Design review of a nanobody against a Roseobacteraceae serine protease

The starting design was a nanobody (VHH) that sat against a mostly helical surface of a Roseobacteraceae serine protease, using all three CDR loops and one face of its framework. All structures and binding effects described here were computed, and only experiments could confirm them.

Target sequence: MLNGLRAEAGLAPLSASSALEKAARRHARDMARRGFFAHSGSDGSDVMDRARRAGYRPCQIAENIAKGQRSVEEVVADWMTSPGHRRNMLNDGVRDYGMVRGDGNVWVLVLGRDGC

Starting nanobody: QVQLQESGGGLVQAGGSLRLSCAASGRMESIYLEGWFRQAPGKEREFVAAVTLKGGDTYNADSVKGRFTISRDNAKNTVSLQMNSLKPEDTAVYYCAALGFNMNKPDFPKYWGQGTQVTVSS

Predicted structure:
């Protein structure tokens, strides 16, 4: 779905990144275990910090989070209704992504570009 | 501006069918996704189905896969939702939506219809 929407907007497809998926999974787990919902981690980290800790070398980074959706189609469609989340998914500067569905249906999408 | 007008809602028995339509008018140049969301009493609005304007790709929520079919008539600027095998859980107000993106401006237009009631009796 994500790459289909990018194609509709005339954008290049994103590549799956194991490093960005790892960063997304750690944040999803943190939010589920500690019972919070925010871009800031329980340790004060931001998405840039978490991507670096996961072995990504970000020159651009963005993050979408959501809770409660039961499928990728549902969460991506909901993000498309939010201007900020939509801007992140349709960003022309990013090349890679990692997306996870964590416990409690907590979703994290991390979008990035390395090597700038 | 884009204006959206839904039609086709109503009362139907479980197992029955309805077809919703959404007529769009106005400037469509920056619209690239049209679709349907629904809101049941006491619940948050949820995604149902969407279609892309150029590529014609369709997306469906898992809860309606195989039962609902979204389609678009480009000549009439109309998006339709064919709803088959309806269940009482499908009872909701159904909203048409049009979502845009402008690469030349940081402009993310979003338009909603007023909603049409669908009621599925058991």
């Amino acid at each position: 779905m994500l790459n289909g929407l990018r194609a509709e907007a005339g954008l290049a497809p994103l590549s799956a990144s194991s490093a960005l998926e790892k960063a997304a999974r750690r944040h999803a787990r943190d939010m589920a275990r500690r019972g919070f919902f925010a871009h800031s981690g329980s340790d004060g980290s931001d998405v840039m910090d978490r991507a670096r800790r996961a072995g990504y070398r970000p020159c651009q980074i963005a993050e979408n989070i959501a809770k409660g959706q039961r499928s990728v189609e549902e969460v991506v469609a909901d993000w498309m209704t939010s201007p900020g989340h939509r801007r992140n998914m349709l960003n022309d500067g990013v090349r890679d992504y990692g997306m996870v569905r964590g416990d409690g249906n907590v979703w994290v999408l991390v979008l990035g570009r390395d090597g700038c | 501006q884009v204006q959206l007008q839904e039609s086709g809602g109503g009362l139907v028995q479980a197992g029955g069918s309805l077809r919703l339509s959404c007529a769009a008018s106005g400037r469509m140049e920056s619209i690239y996704l049209e679709g349907w969301f629904r809101q049941a009493p006491g619940k948050e609005r949820e995604f149902v189905a969407a279609v892309t304007l150029k590529g014609g790709d369709t997306y469906n929520a898992d809860s309606v896969k195989g039962r609902f079919t979204i389609s678009r008539d480009n000549a009439k600027n109309t998006v339709s939702l064919q709803m088959n095998s309806l269940k009482p859980e499908d009872t909701a107000v159904y909203y048409c939506a049009a979502l845009g993106f402008n690469m030349n401006k940081p402009d993310f237009p979003k338009y909603w219809g007023q909603g049409t009631q669908v009621t599925v009796s058991s």

Residues are numbered sequentially along each chain, without an antibody numbering scheme. The binder's CDR2 gathered around target Glu8, forming hydrogen bonds through Thr52 and the backbone of Leu53, Lys54 and Gly55. In CDR1, Tyr32 lay against target Glu8 and Met80, and Leu33 against Leu5. Framework residues Phe37, Phe47 and Trp112 covered the target's helical stretch from Glu73 to Thr81, while CDR3 reached target Met80, Thr81, Arg86, Arg87 and Leu90.

Round 1 tried K110A in CDR3, which was predicted to strengthen binding greatly. The lysine had rested on target Thr81 and hydrogen bonded to its backbone, whereas alanine only grazed Thr81 and Arg86. Binder Leu99 gained contact with target Thr81 and binder Phe101 with Arg87, although Phe108 lost its packing against Arg86. Removing a long, positive side chain near a target arginine may have been worth more than the hydrogen bond. This design became the current lead.

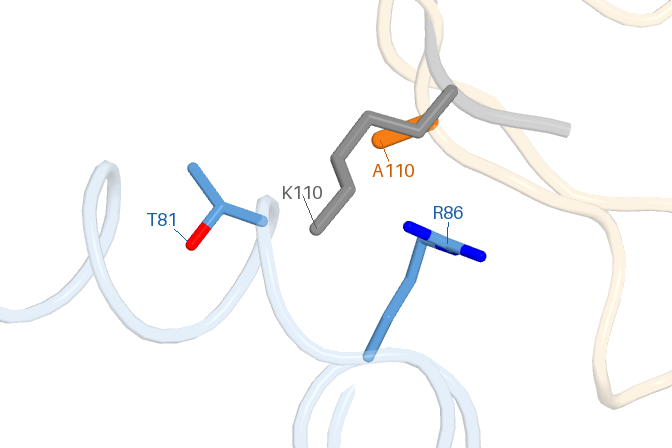
K110A beside target Thr81 and Arg86, with the old side chain in gray, the new one in orange and target residues in blue. The close-ups each come from a single predicted structure, whose polar contacts are dashed; the description keeps to bonds found in a majority of the models.

In round 2, the CDR3 mutation P106Y scored below the current lead and was dropped. Tyrosine leaned on target Arg87 as proline had, but contacts shifted elsewhere. Binder Phe108 gained packing against target Arg86 and Arg87, Phe101 moved from Arg87 to Ala9, and binder Tyr32 and Ala61 lost target Ala9 and Glu74, respectively. These exchanges offer no clear explanation for the decline.

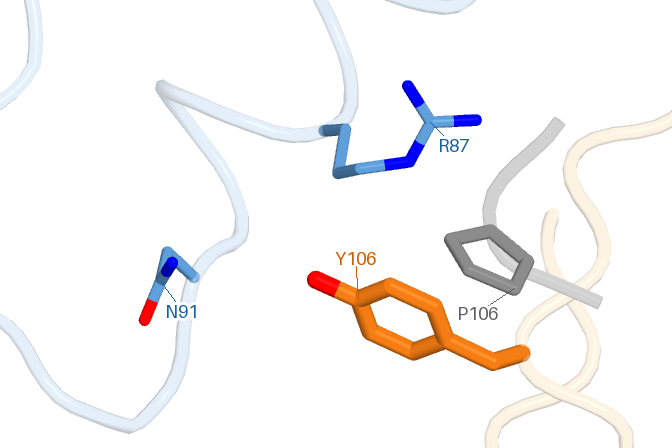
P106Y with target Arg87 and Asn91.

Round 3 made Y59M in CDR2, and the modelled interaction became much weaker. In the current lead, the tyrosine spanned target Met1 and Glu73, while methionine reached only Met1. Binder Phe101 also lost target Arg87, and a new hydrogen bond from binder Arg45 to target Thr81 did not compensate. A broad ring with a polar tip probably suits this partly greasy, partly charged patch better than a flexible chain. Tyr59 stayed.

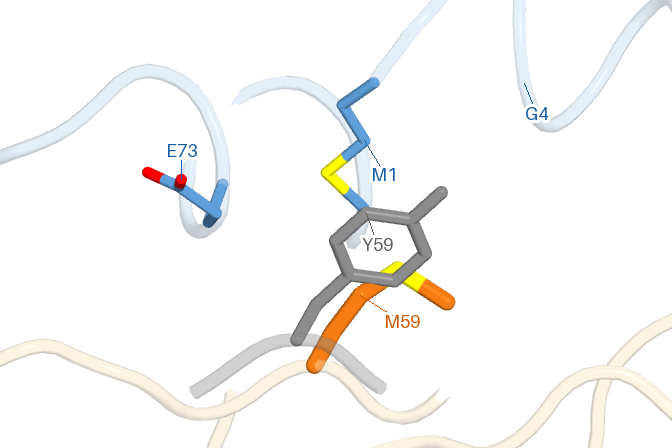
Y59M with target Met1, Gly4 and Glu73.

With L99I in round 4, predicted binding improved. This CDR3 side chain kept its contacts with target Met80 and Thr81 and now reached Arg86 too. Binder Tyr32 shifted from target Ala9 to Met80, Phe101 shifted from Arg87 to Ala9, and Tyr59 lost Glu73. Isoleucine branches closer to the backbone than leucine, which may have fitted better among the neighbours it had at this stage. The mutation joined K110A in the current lead.

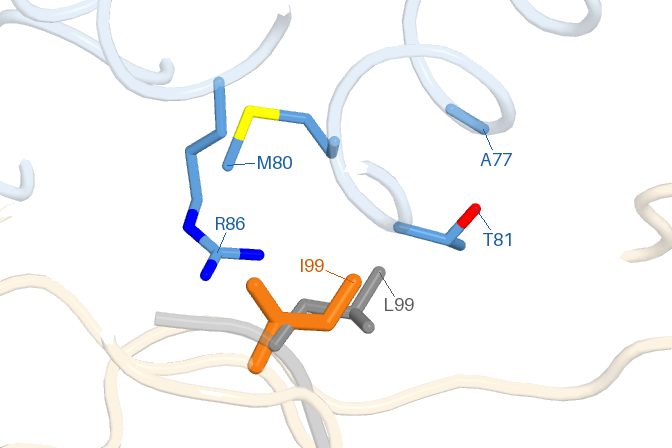
L99I with target Ala77, Met80, Thr81 and Arg86.

Round 5 tested K54R in CDR2 and left predicted binding essentially unchanged. Arginine preserved the backbone hydrogen bond and packing with target Glu8, and added a salt bridge to that residue and a hydrogen bond to its backbone. Such surface pairings compete with water and restrict a flexible side chain, which could explain the lack of gain. The current lead kept its lysine.

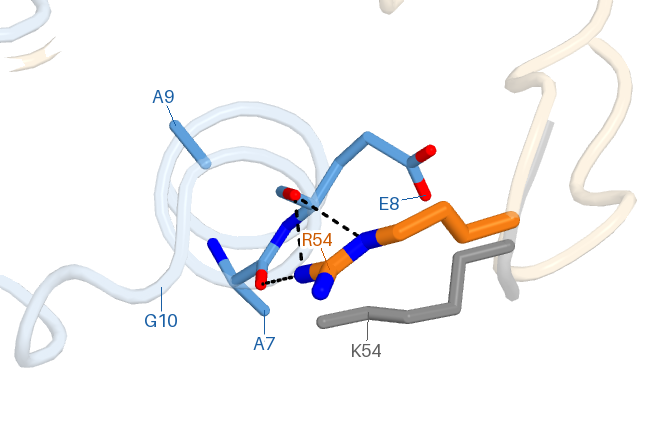
K54R with target Ala7, Glu8, Ala9 and Gly10.

Round 6 combined Y32R+T52N+F108M, one mutation in each CDR, and the design was far less likely to bind, by the model. The nanobody adopted a different pose. Binder Arg32 formed a salt bridge with target Glu8 in place of the tyrosine's packing across Glu8, Met80 and Leu90. Asn52 bonded to the backbone of target Ala7 instead of to Glu8, and Met108 lost the backbone hydrogen bond to target Arg86, making no lasting contact. Several anchors went at once, so no single mutation can be blamed, and none was kept.

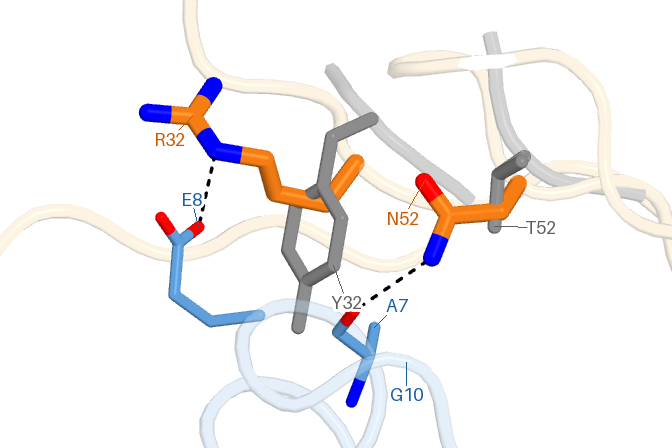
Y32R and T52N with target Ala7, Glu8 and Gly10, the old binder overlaid on the new pose.

In round 7, Y32F+G55P+G100S scored far below the current lead and was set aside. Binder Phe32 held target Glu8 and Met80 but lost Leu90, and Ser100 lacked even the glycine's faint contact with target Arg86. Proline has no backbone NH to donate, and the hydrogen bond from position 55 to target Glu8 disappeared, along with that from Thr52. Binder Ile99 and Phe101 lost target Thr81 and Leu90, respectively, while Phe108 settled against Arg86 and Leu90. Disruption around Glu8 is a plausible cause, though the mutations were not separated.

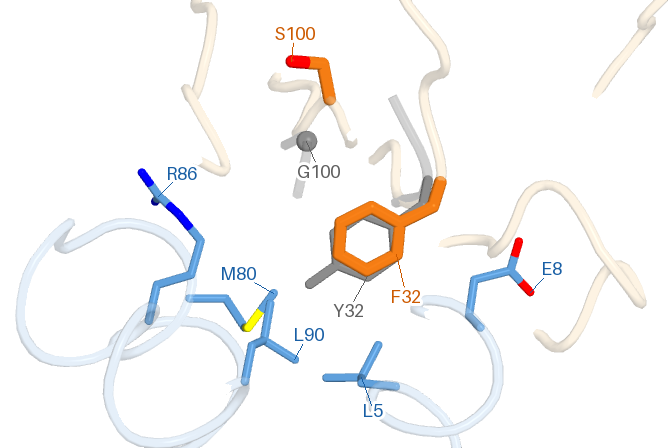
Y32F and G100S with target Leu5, Glu8, Met80, Arg86 and Leu90.

Round 8 introduced Y32I+K54R+G55A, which was predicted to strengthen binding. In CDR1, Ile32 kept target Glu8 and Met80 and exchanged Leu90 for Ala9. In CDR2, Arg54 and Ala55 preserved the backbone hydrogen bonds to target Glu8, and Tyr59 regained Glu73. A compact hydrophobic residue may fit well between the target's helices, and alanine may steady CDR2 while retaining its NH. K54R alone had been neutral, but the gain cannot be assigned to any one mutation. All three entered the current lead.

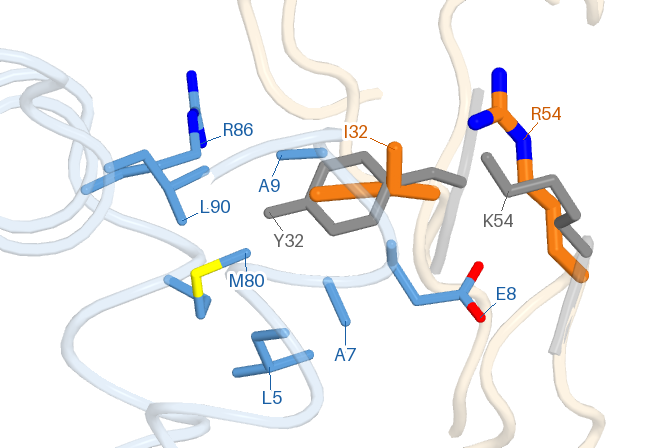
Y32I and K54R with nearby target residues, including Glu8, Ala9, Met80 and Leu90.

F108L, in round 9, scored about level with the current lead and was not adopted. This CDR3 position held target Arg86 through a backbone hydrogen bond, which leucine also made, and binder Ala110 gained packing against target Thr81. The aromatic ring appeared dispensable as long as the main chain stayed in place.

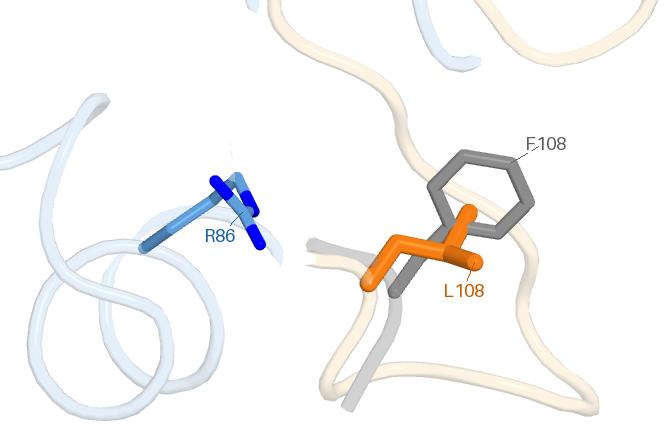
F108L with target Arg86.

Round 10 restored the original CDR3 leucine with I99L, and predicted binding hardly moved. Leucine kept target Met80 and Thr81 but lost Arg86, and binder Asp62 no longer sat close to the similarly charged target Glu73. The advantage of isoleucine in round 4 therefore seems to have depended on its surroundings, which round 8 had altered. Ile99 remained.

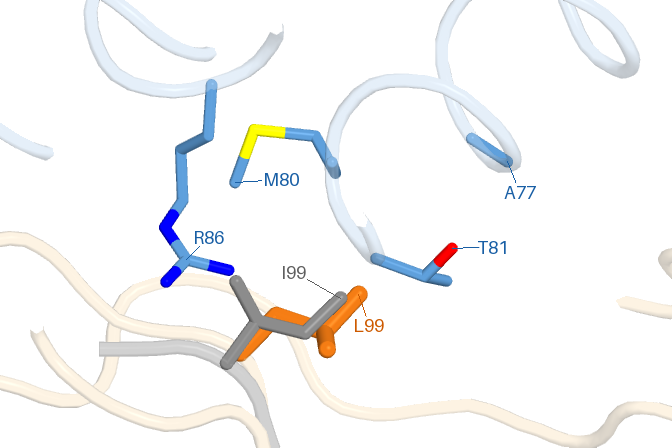
I99L with target Ala77, Met80, Thr81 and Arg86.

In round 11, P106I left the modelled interaction about as strong as before. Isoleucine lay against target Arg87, like proline, and added a backbone hydrogen bond to it. That bond may have been offset by the loss of proline's rigidity in CDR3. The current lead kept Pro106.

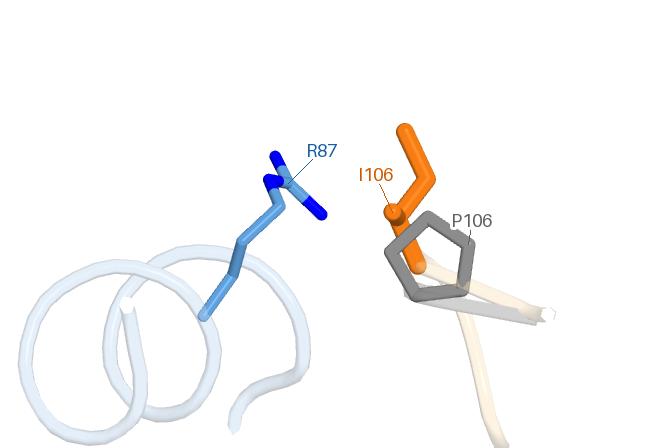
P106I with target Arg87.

Round 12 changed consecutive CDR3 residues with I99Y+G100S+F101L, and predicted binding was sharply reduced. Binder Tyr99 kept target Met80 and Thr81 but lost Arg86, Ser100 gave up the backbone hydrogen bond that glycine now made to Arg86, and Leu101 reached Ala9 but not Leu90. Binder Ile32 and Ala61 also lost target Met80 and Glu74, respectively. Tyrosine may have been too bulky at position 99, or smaller losses may have added up. The set was discarded.

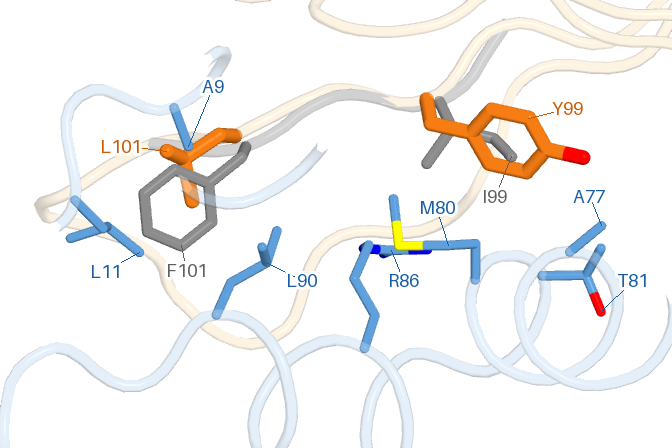
I99Y and F101L with nearby target residues, including Ala9, Met80, Thr81, Arg86 and Leu90.

Round 13 tried F101W, with no appreciable change in predicted binding. The larger CDR3 ring retained target Ala9 and Leu90 and extended to Leu11. This hydrophobic patch evidently had room for tryptophan, but phenylalanine may already have covered its useful part, and Phe101 was retained.

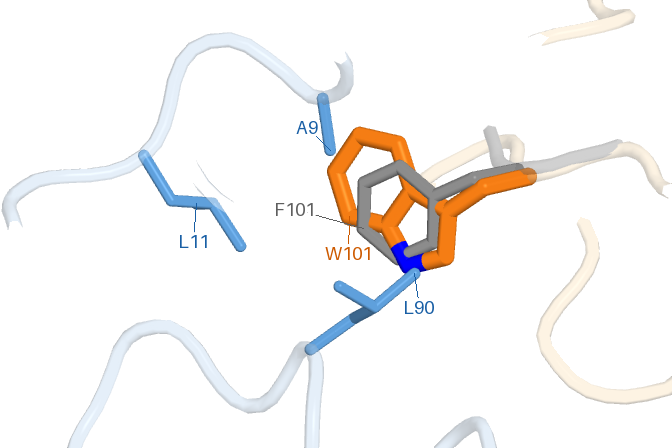
F101W with target Ala9, Leu11 and Leu90.

After G100A in round 14, the design was about equally likely to bind, by the model. Alanine only brushed target Arg86, where glycine had made a backbone hydrogen bond, suggesting that this bond contributed little overall. The mutation was not carried forward.

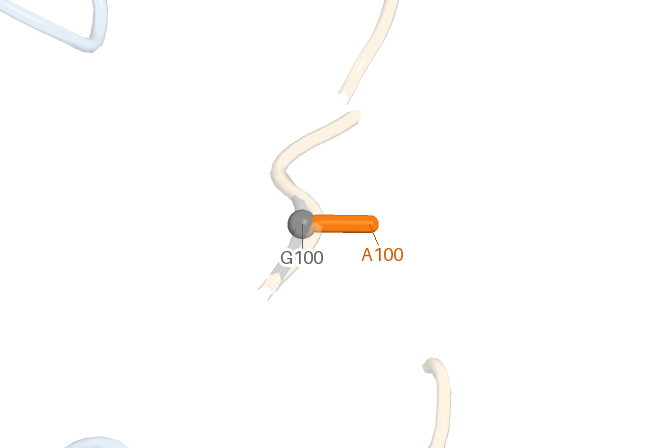
G100A, with no target residue near enough to be drawn.

Round 15 made I99N, which was predicted to weaken binding greatly. Asparagine touched target Met80 but lost Thr81 and Arg86. Farther away, binder Thr52 lost its hydrogen bond to target Glu8, and separating binder Asp62 from target Glu73 did not rescue the design. Asparagine is close in shape to the tolerated leucine, so the likely problem was placing a polar amide where nonpolar packing was needed. Ile99 stayed.

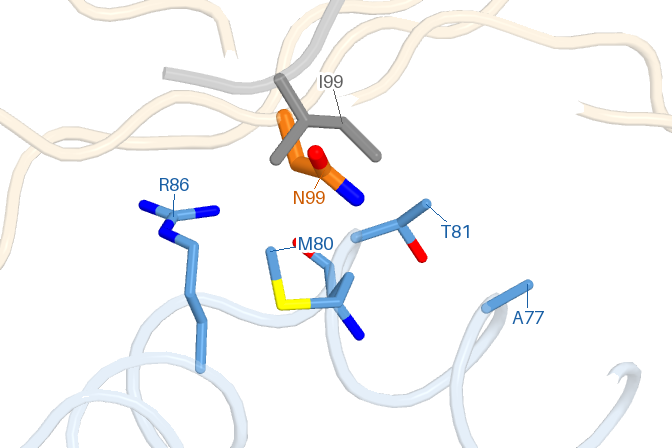
I99N with target Ala77, Met80, Thr81 and Arg86.

In round 16, the CDR3 combination G100S+F101Y+P109N scored about the same as the current lead. Neither Ser100 nor Tyr101 held a stable contact with the target, and Asn109 skimmed target Arg86 as proline had. Binder Ile32 lost target Met80 and Thr52 lost its bond to Glu8, while Asp62 moved clear of Glu73. Binder Phe108 took over target Ala9 and Leu90, the patch Phe101 had covered, which may have offset the losses. The mutations were not kept.

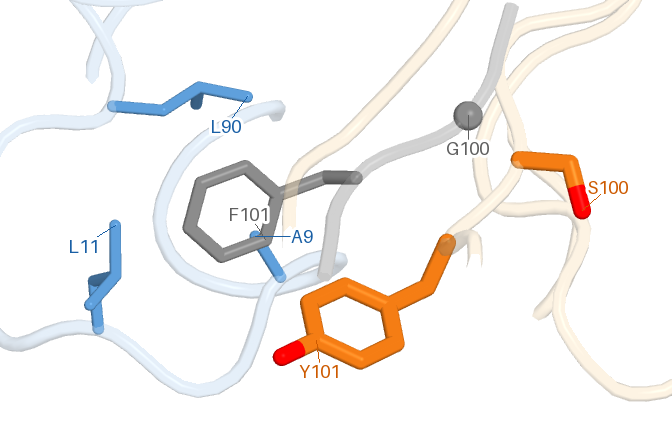
F101Y and G100S with target Ala9, Leu11 and Leu90.

Round 17 tested G100V, and predicted binding was again unchanged. Valine lost the backbone hydrogen bond and made only glancing contact with target Arg86, while binder Ala110 gained packing against target Thr81. As with alanine, the loop seemed to accommodate a side chain here without benefiting from it, and Gly100 remained.

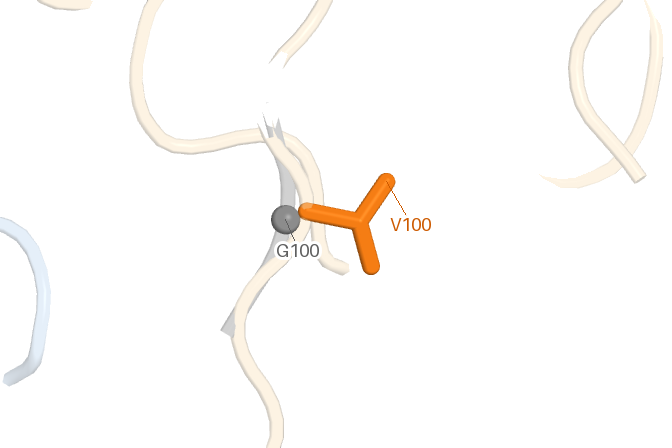
G100V, with no target residue close enough to show.

The best design overall came from round 8. It carried Y32I+K54R+G55A+L99I+K110A, scored far above the starting nanobody and had a confidently predicted interface.

Final nanobody: QVQLQESGGGLVQAGGSLRLSCAASGRMESIILEGWFRQAPGKEREFVAAVTLRAGDTYNADSVKGRFTISRDNAKNTVSLQMNSLKPEDTAVYYCAAIGFNMNKPDFPAYWGQGTQVTVSS

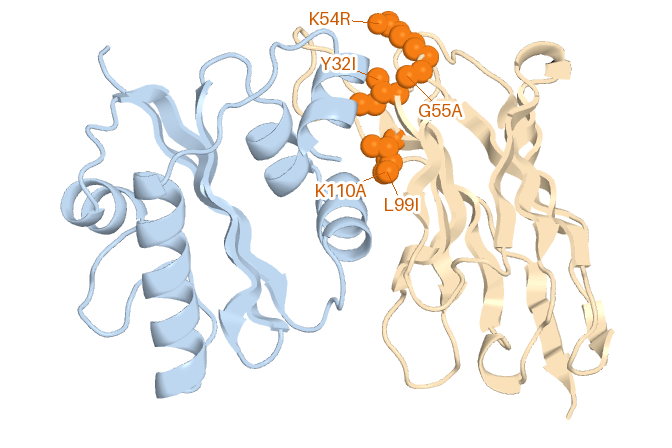
The whole final complex, with the target in pale blue, the binder in pale orange and side chains that differ from the start as orange spheres.

On this target, the predictions favor a binder whose CDR2 surrounds target Glu8 with hydrogen bonds from Thr52 and the backbone of positions 53 to 55, with glycine or alanine at 55. They favor isoleucine or leucine at binder position 99 against target Met80 and Thr81, tyrosine at 59 beside target Met1 and Glu73, and alanine over lysine at 110. A hydrophobic residue at 32 and an aromatic ring over target Ala9 and Leu90, usually from position 101, accompanied the best predictions. Binder Leu33, Phe37, Phe47 and Trp112 supplied further packing but were never varied.

The predictions argue against asparagine at 99, methionine at 59 and tyrosine at 106. Proline at 55, arginine at 32, asparagine at 52 and tyrosine at 99 also deserve caution, though each was seen only alongside other mutations. Positions 54, 100, 101 and 108 tolerated modest changes, and an extra salt bridge or a larger ring brought no predicted gain by itself. The safer course, by the model, is to preserve the hydrogen bonds around target Glu8 and the close nonpolar fit around Met80 and Thr81.